Designing a minibinder against an L,D-TPase catalytic domain-containing protein

The target is an L,D-TPase catalytic domain-containing protein from the PVC group, possibly a single domain of it.

Target sequence: MPFFEKAGVPWPARRLTLVGLKEERQLEVWGEDATGTLKLIRVYPVLGASGTIGPKLVEGDGQVPEGIYGIESLNPNSAFHLSLRVSYPNAFDLERAEEDGRHRPGSDIMIHGGTASAGCLAMGDETAEDLFVMAALTGPANVEVILSPCDLRVKQFLPPANAPVWTARLYQALETKMKALPPALKSSQHPPKKP

Starting binder sequence: MSERLKRYLEKYKDKPEDELEAIEILAKNILENPKAFVVDDEDLDFDEDDPDYEEDLEFLEDVLIDVVVKIWRRYLKRR

In silico complex, binder last:
């Protein structure tokens, strides 16, 4: 509640946008204020994320996917402390997999507790609890998840040399999506270098 | 719909007002999209025509309410 109050966002928020930054190992929480404007609420460290910069391509590759997703489900279950299931693969992922002749792009991408990951975002137990309650009270269908190779608002992006040719299109879409987020006072210490 | 919410508000009537408000919001969200909430390690398919639907939904709500209230109390202590 204090972070929501400071940001001027209702608790619970009507909509949330989570921004996962793989290189920075940060997860930003954005919420919609009374006017429909997204405000930065909090930034959490990512404690575990396997793989490298680049999209997830196949089951078992250990990659955290890159793209625009939602929360498919919430699980308070015992196997892992708390988890939020990301809606990977999305339509873009499936279309690119078909174009590439790939048939098993993978599944089971989570945001969860602890520090260990095989293609998931491990946030530690306290962060996972915060995110779980935020998502549960906002409603999972009202939570968007942006997973980005890096902070494309302030960095030029170069797809990995071995990435599929469509990766540049993905990164352009991510950059556009992230630059539509308004400036935040804490983010203003990292001002945009370009428009 | 209203009857389920009345049962939950009565069941938890001794909770602080902020916890009751969270319980009400959670119960509404679960009812609107129960497939988005998992209660055990098994994949759950909620079907309104399933004869166990009401019991499964109540179990889901009880588990999730307990988790959310516990986390909420810990969050308030950190303030």

Every structure here is a prediction, and every outcome is computed from those structures rather than measured.

Problem: The starting binder is the first template, the best design so far against which a variant is compared. How does I71L, in the binder's third helix, fare?

Solution: It ranks about level with the template and is not kept. I71 rests against target E129 and V133, and leucine keeps both contacts while also reaching target L82 and F132. Either hydrophobic side chain seems to fill the space adequately, so touching more residues need not improve a design.

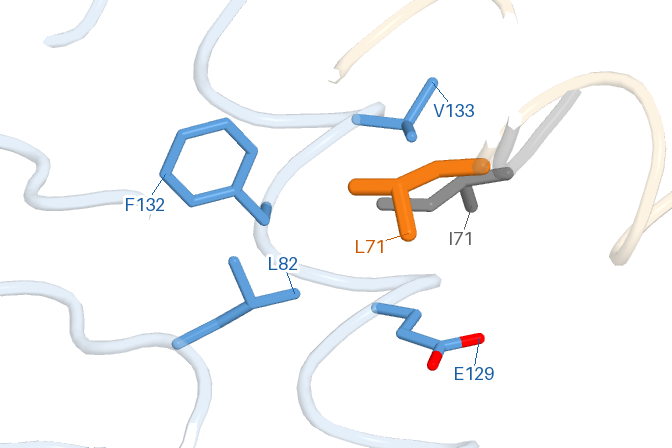
I71L beside target L82, E129, F132 and V133, with the old side chain in gray, the new one in orange and target residues in blue. Here and below, any dashes link polar atoms that lie close in one sampled model; the text counts only contacts that most of the models share.

Problem: What happens when the binder takes I25E in its second helix, N33D in the following loop and R74Y in its third helix together?

Solution: The variant ranks far lower and is dropped. I25 lies against target P12 and L137, whereas glutamate keeps only P12. N33 grazes target A141, and aspartate finds no steady partner. Tyrosine at 74 lies against target H81 and E129 but cannot form arginine's salt bridge to E129. Several contacts elsewhere also change. A charge beside a hydrophobic patch and a lost ion pair are both plausible costs, but no single mutation can be blamed.

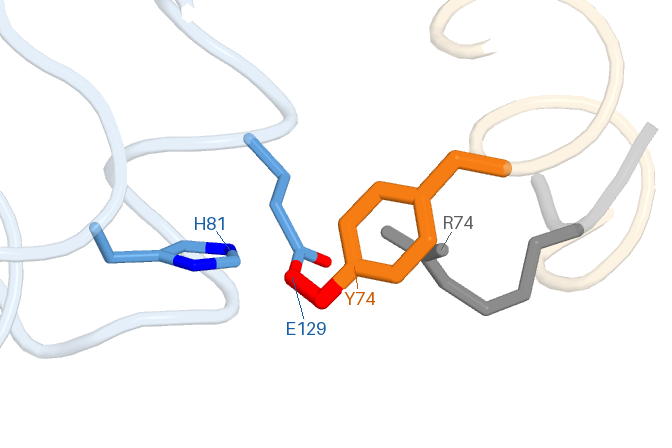
R74Y with target H81 and E129, the old binder laid onto the new pose.

Problem: How does the binder respond to V39T, in the loop between its second and third helices?

Solution: Its rank is essentially unchanged, and the template stays. V39 has no steady target contact, while the similarly shaped but polar threonine forms a hydrogen bond to target N77 through its backbone. That added bond brings no evident benefit.

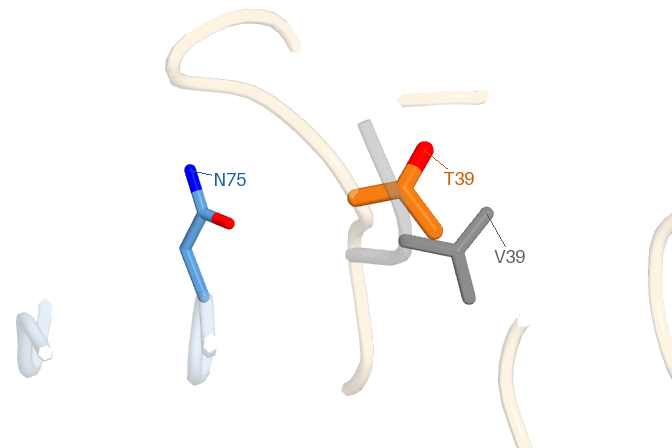
V39T shown with target N75.

Problem: What does K35Q do in the same binder loop?

Solution: This variant ranks alongside the template, so K35 remains. Lysine and glutamine both merely brush target S73, which suggests that the positive charge does little at this edge of the interface.

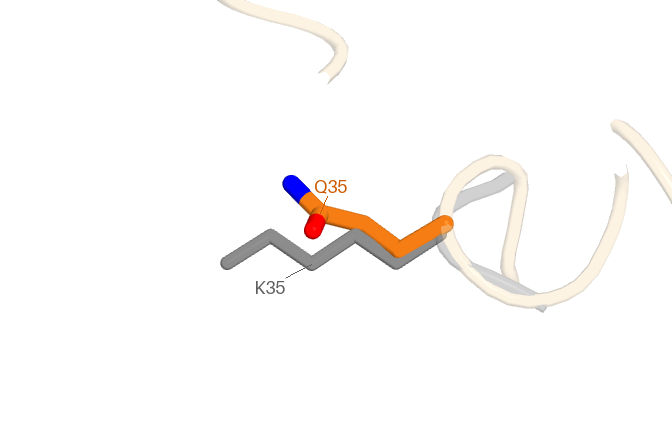
K35Q, with no target residue close enough to draw.

Problem: Where does A22R, in the binder's second helix, place the design?

Solution: It ranks lower and is discarded. The small alanine only skims target L137, while arginine reaches target W11. Both target residues are hydrophobic, so the new contact may not repay the cost of bringing a long, charged side chain beside them.

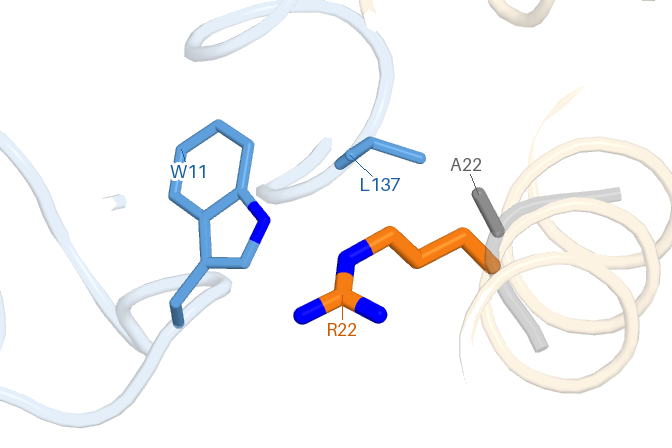
A22R near target W11 and L137.

Problem: What follows from the binder loop mutation V38Q?

Solution: The ranking hardly moves, and valine is retained. Glutamine loses valine's contact with target N75 but preserves the hydrogen bond between the binder's backbone and that of target L74. This position probably contributes mainly through its main chain, leaving some freedom in the side chain.

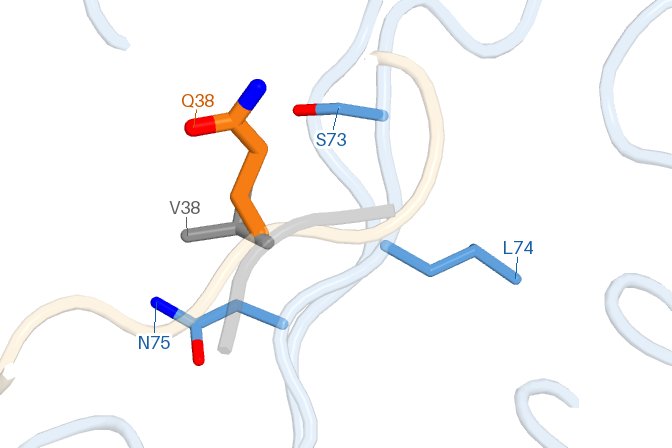
V38Q alongside target S73, L74 and N75.

Problem: How does R74K, in the binder's third helix, compare with the template?

Solution: The two rank about equally, and R74 stays. Lysine forms a salt bridge to target E129 just as arginine does. Both are long and positively charged, and either appears able to serve this acidic partner.

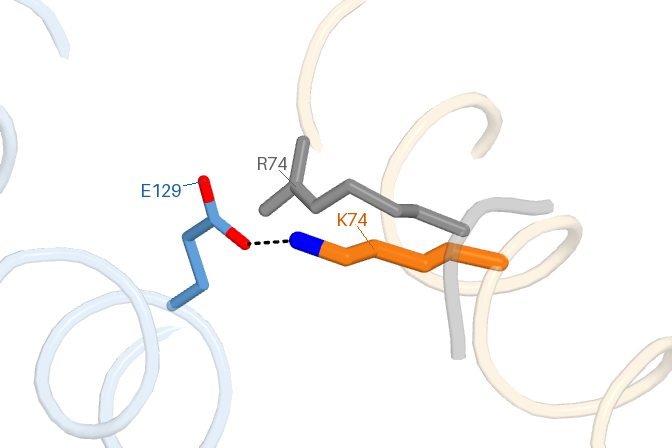
R74K with target E129.

Problem: One turn further along that helix, what is the effect of R78L?

Solution: There is no appreciable change in rank, and the mutation is not adopted. R78 forms salt bridges with target E126 and D130, while leucine makes no lasting target contact. These ion pairs seem dispensable, perhaps because near the helix end water competes well for the charges.

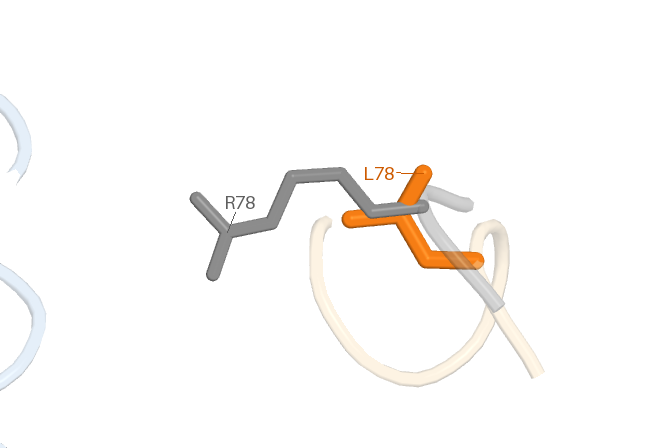
R78L with the old binder laid onto the new pose and no target residue near enough to draw.

Problem: What does Y75L do, also in the binder's third helix?

Solution: The variant roughly ties with the template, which keeps Y75. Tyrosine leans on target M1, and leucine holds that contact and adds target V133. An aliphatic side chain apparently supplies enough nonpolar surface to stand in for the ring.

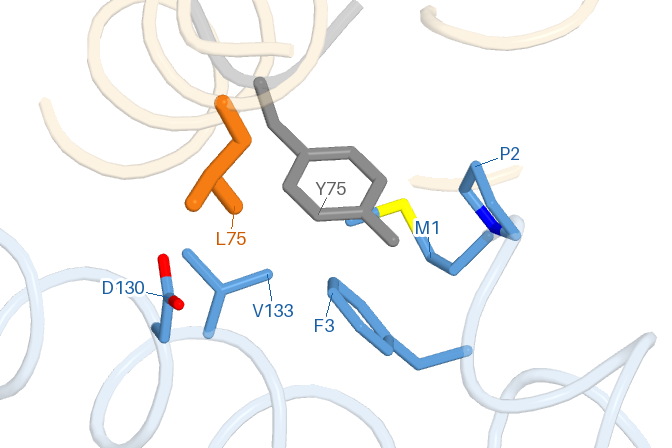
Y75L among target M1, P2, F3, D130 and V133.

Problem: How does the design fare with L26K in the binder's second helix?

Solution: It ranks far lower, and the template stands. L26 sits against target A136, but with lysine the binder cannot be placed on the target with confidence, so no new contacts can be described. A likely explanation is that this nonpolar spot offers nothing to compensate a charge.

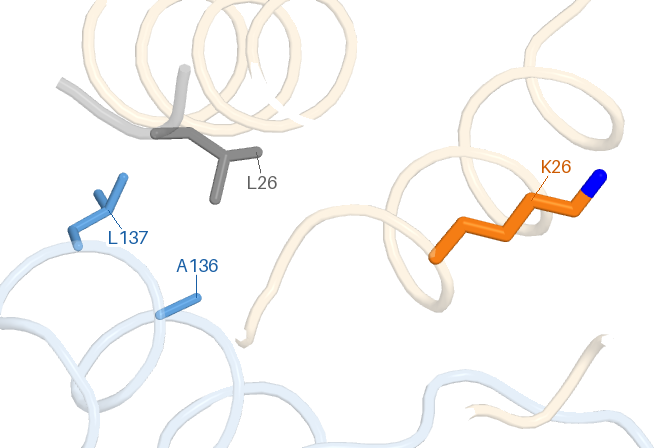
L26K with target A136 and L137, the variant laid onto the earlier design's pose.

Problem: What comes of N29M, further along the same binder helix?

Solution: The variant ranks far below the template and is set aside. N29 hydrogen bonds to the backbone of target A136 and L137, near the end of a target helix. Methionine touches L137 but lacks the amide to make those bonds. The pose shifts: binder I25 loses target P12, binder F37 loses target P140, and binder Y75 gains a hydrogen bond to target R42. The asparagine's directional bonds probably help fix the binder's position.

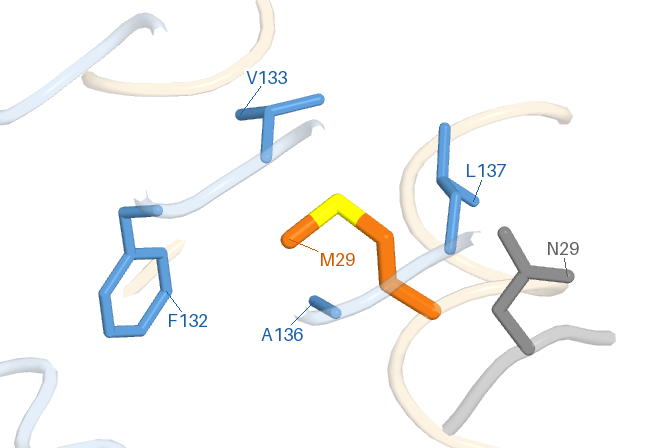
N29M with target F132, V133, A136 and L137, the old binder laid onto the new pose.

Problem: How does F37V, in the binder's loop, affect the design?

Solution: The result ranks lower, so F37 is kept. The phenylalanine ring spans target L74, A136 and P140, whereas valine makes only glancing contact with target L74 and P76. Valine is hydrophobic too, but it seems too short to fill this space.

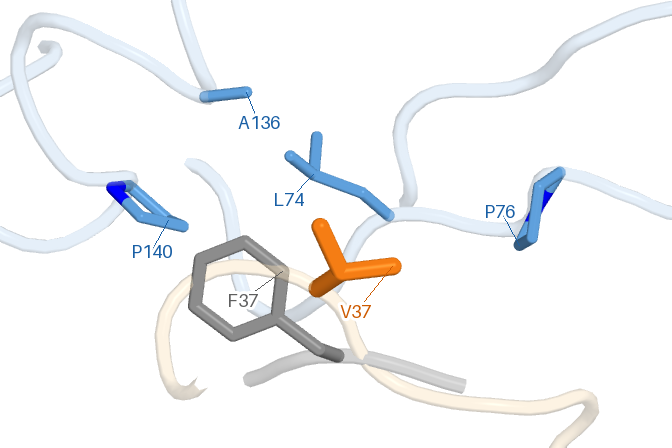
F37V amid target L74, P76, A136 and P140.

Problem: What happens with L26V in the binder's second helix?

Solution: This variant ranks higher and becomes the template. Leucine contacts target A136, while valine settles against the neighboring L137. Taken with L26K, this suggests that the site prefers a nonpolar side chain and accommodates a compact one better. The exchange of one contact for another does not by itself explain the gain.

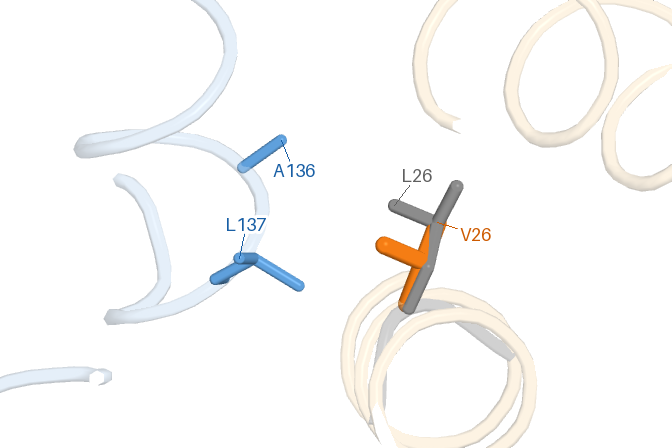
L26V next to target A136 and L137.

Problem: How do the binder loop mutations A36K, L44F and F46L perform together?

Solution: The combination ranks higher, and all three join V26 in the template. A36 has a backbone hydrogen bond with target L74 and touches target P140. Lysine keeps both, extends to target A141 and hydrogen bonds to the backbone of target I71. Nearby, binder V39 now meets target P76, and binder D40 gains a backbone hydrogen bond to target N77. Binder positions 44 and 46 have no steady target contact before or after, though they could influence the loop's shape. The loop appears better seated, but the credit cannot be assigned to one mutation.

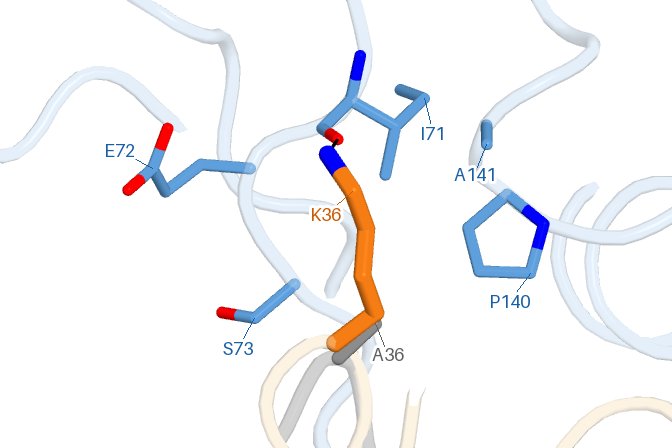
A36K with target I71, E72, S73, P140 and A141.

Problem: What does A22L do in the binder's second helix?

Solution: Leucine ranks higher than alanine here and is carried into the template. It turns a marginal touch on target L137 into a full contact. Meanwhile binder V26 loses its contact with L137, and binder W72 gains one with target M1. Since arginine at 22 ranks lower on the starting template, the benefit probably comes from added bulk that is also nonpolar.

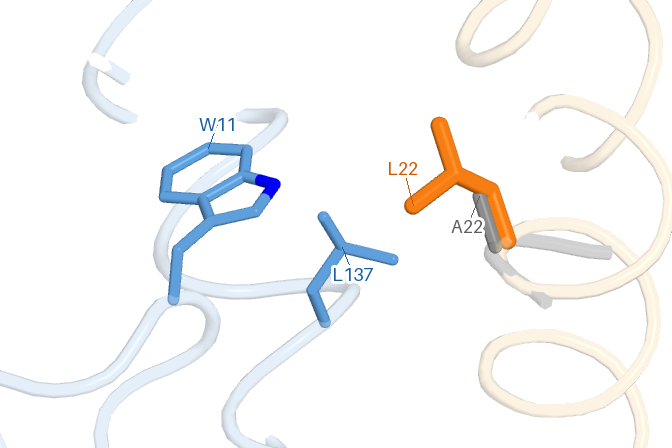
A22L near target W11 and L137.

Problem: Where does the binder loop mutation K36M leave the design?

Solution: It ranks about the same, and the template keeps K36. Methionine preserves the backbone bond with target L74 and the contacts with target P140 and A141. The hydrogen bond to target I71 disappears, as does binder W72's contact with target M1. Lysine's charge and extra bond therefore seem unnecessary, and any contribution from its side chain may come from the long nonpolar stem.

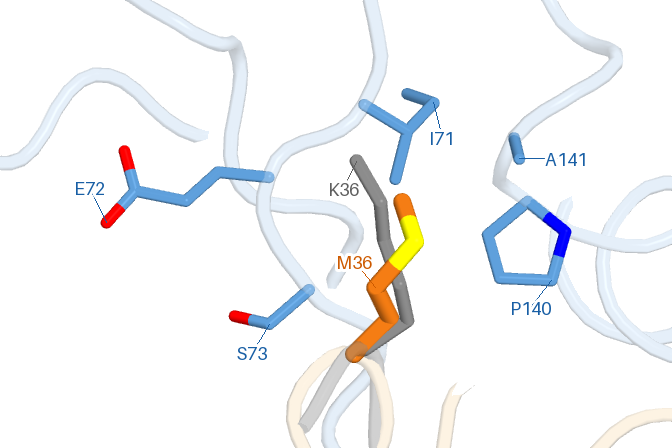
K36M with target I71, E72, S73, P140 and A141.

Problem: What is the effect of reversing a charge in the binder's loop with K35E?

Solution: The rank holds about steady, leaving the template as it is. Both side chains only graze target E72 and S73. Glutamate might be expected to repel E72, but the contact is presumably too slight to matter.

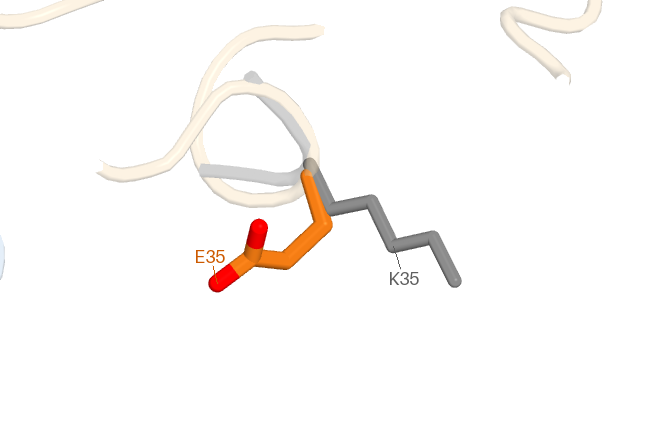
K35E, with no target residue within drawing distance.

Problem: How does K35R, which keeps the positive charge at that binder position, compare?

Solution: It ranks on a par with the template and is not taken up. Arginine, like lysine, just skirts target E72 and S73. With glutamine and glutamate also making little difference, position 35 appears indifferent to charge.

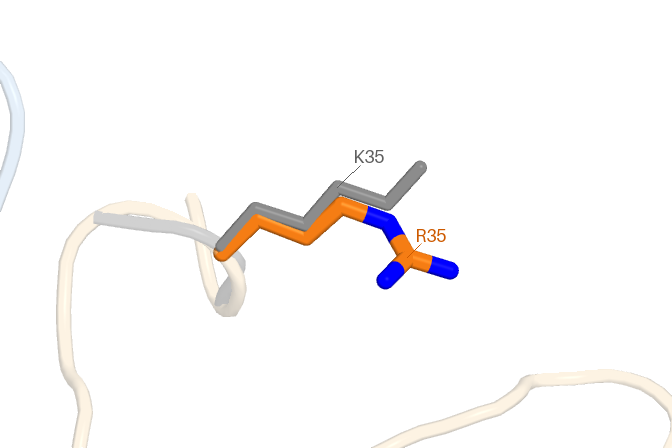
K35R, with no target residue near enough to appear.

The best design overall carries A22L, L26V, A36K, L44F and F46L. It ranks far higher than the starting binder, and its interface is predicted with confidence.

Final binder sequence: MSERLKRYLEKYKDKPEDELELIEIVAKNILENPKKFVVDDEDFDLDEDDPDYEEDLEFLEDVLIDVVVKIWRRYLKRR

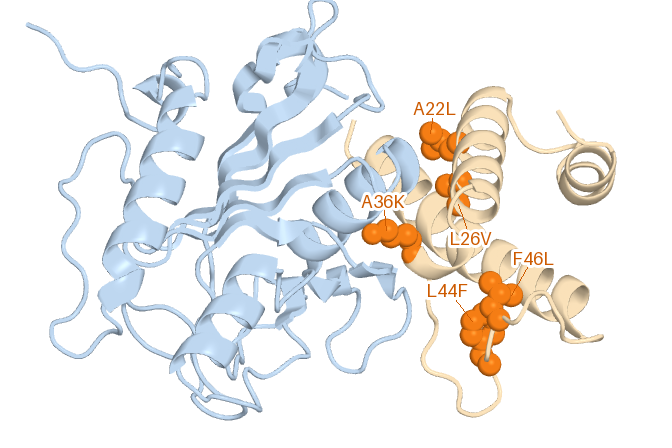
The whole final complex, with the target in pale blue, the binder in pale orange and the side chains that differ from the start as orange spheres.

The predictions favor a binder whose second helix covers the hydrophobic patch around target P12 and L137, with leucine at 22, isoleucine at 25 and a compact valine beside them at 26. They also favor asparagine at binder position 29, whose amide bonds to the backbone of target A136 and L137.

In the binder's loop, the favored arrangement pairs the backbone at 36 and 38 with target L74 and sets a large hydrophobic ring at 37 against target L74 and P140. Lysine and methionine serve about equally at 36, and 35 accepts either charge. Along the binder's third helix, V63, L64 and V67 together cover target P76, L82 and F132, though their importance is untested. Binder position 71 takes isoleucine or leucine, 75 takes tyrosine or leucine, and 74 meets target E129 with arginine or lysine, while the salt bridges at 78 appear optional.

For predicted binding, the changes to avoid are a charged side chain at binder position 22 or 26, and possibly 25, a nonpolar replacement for the amide at 29, and a small side chain at 37.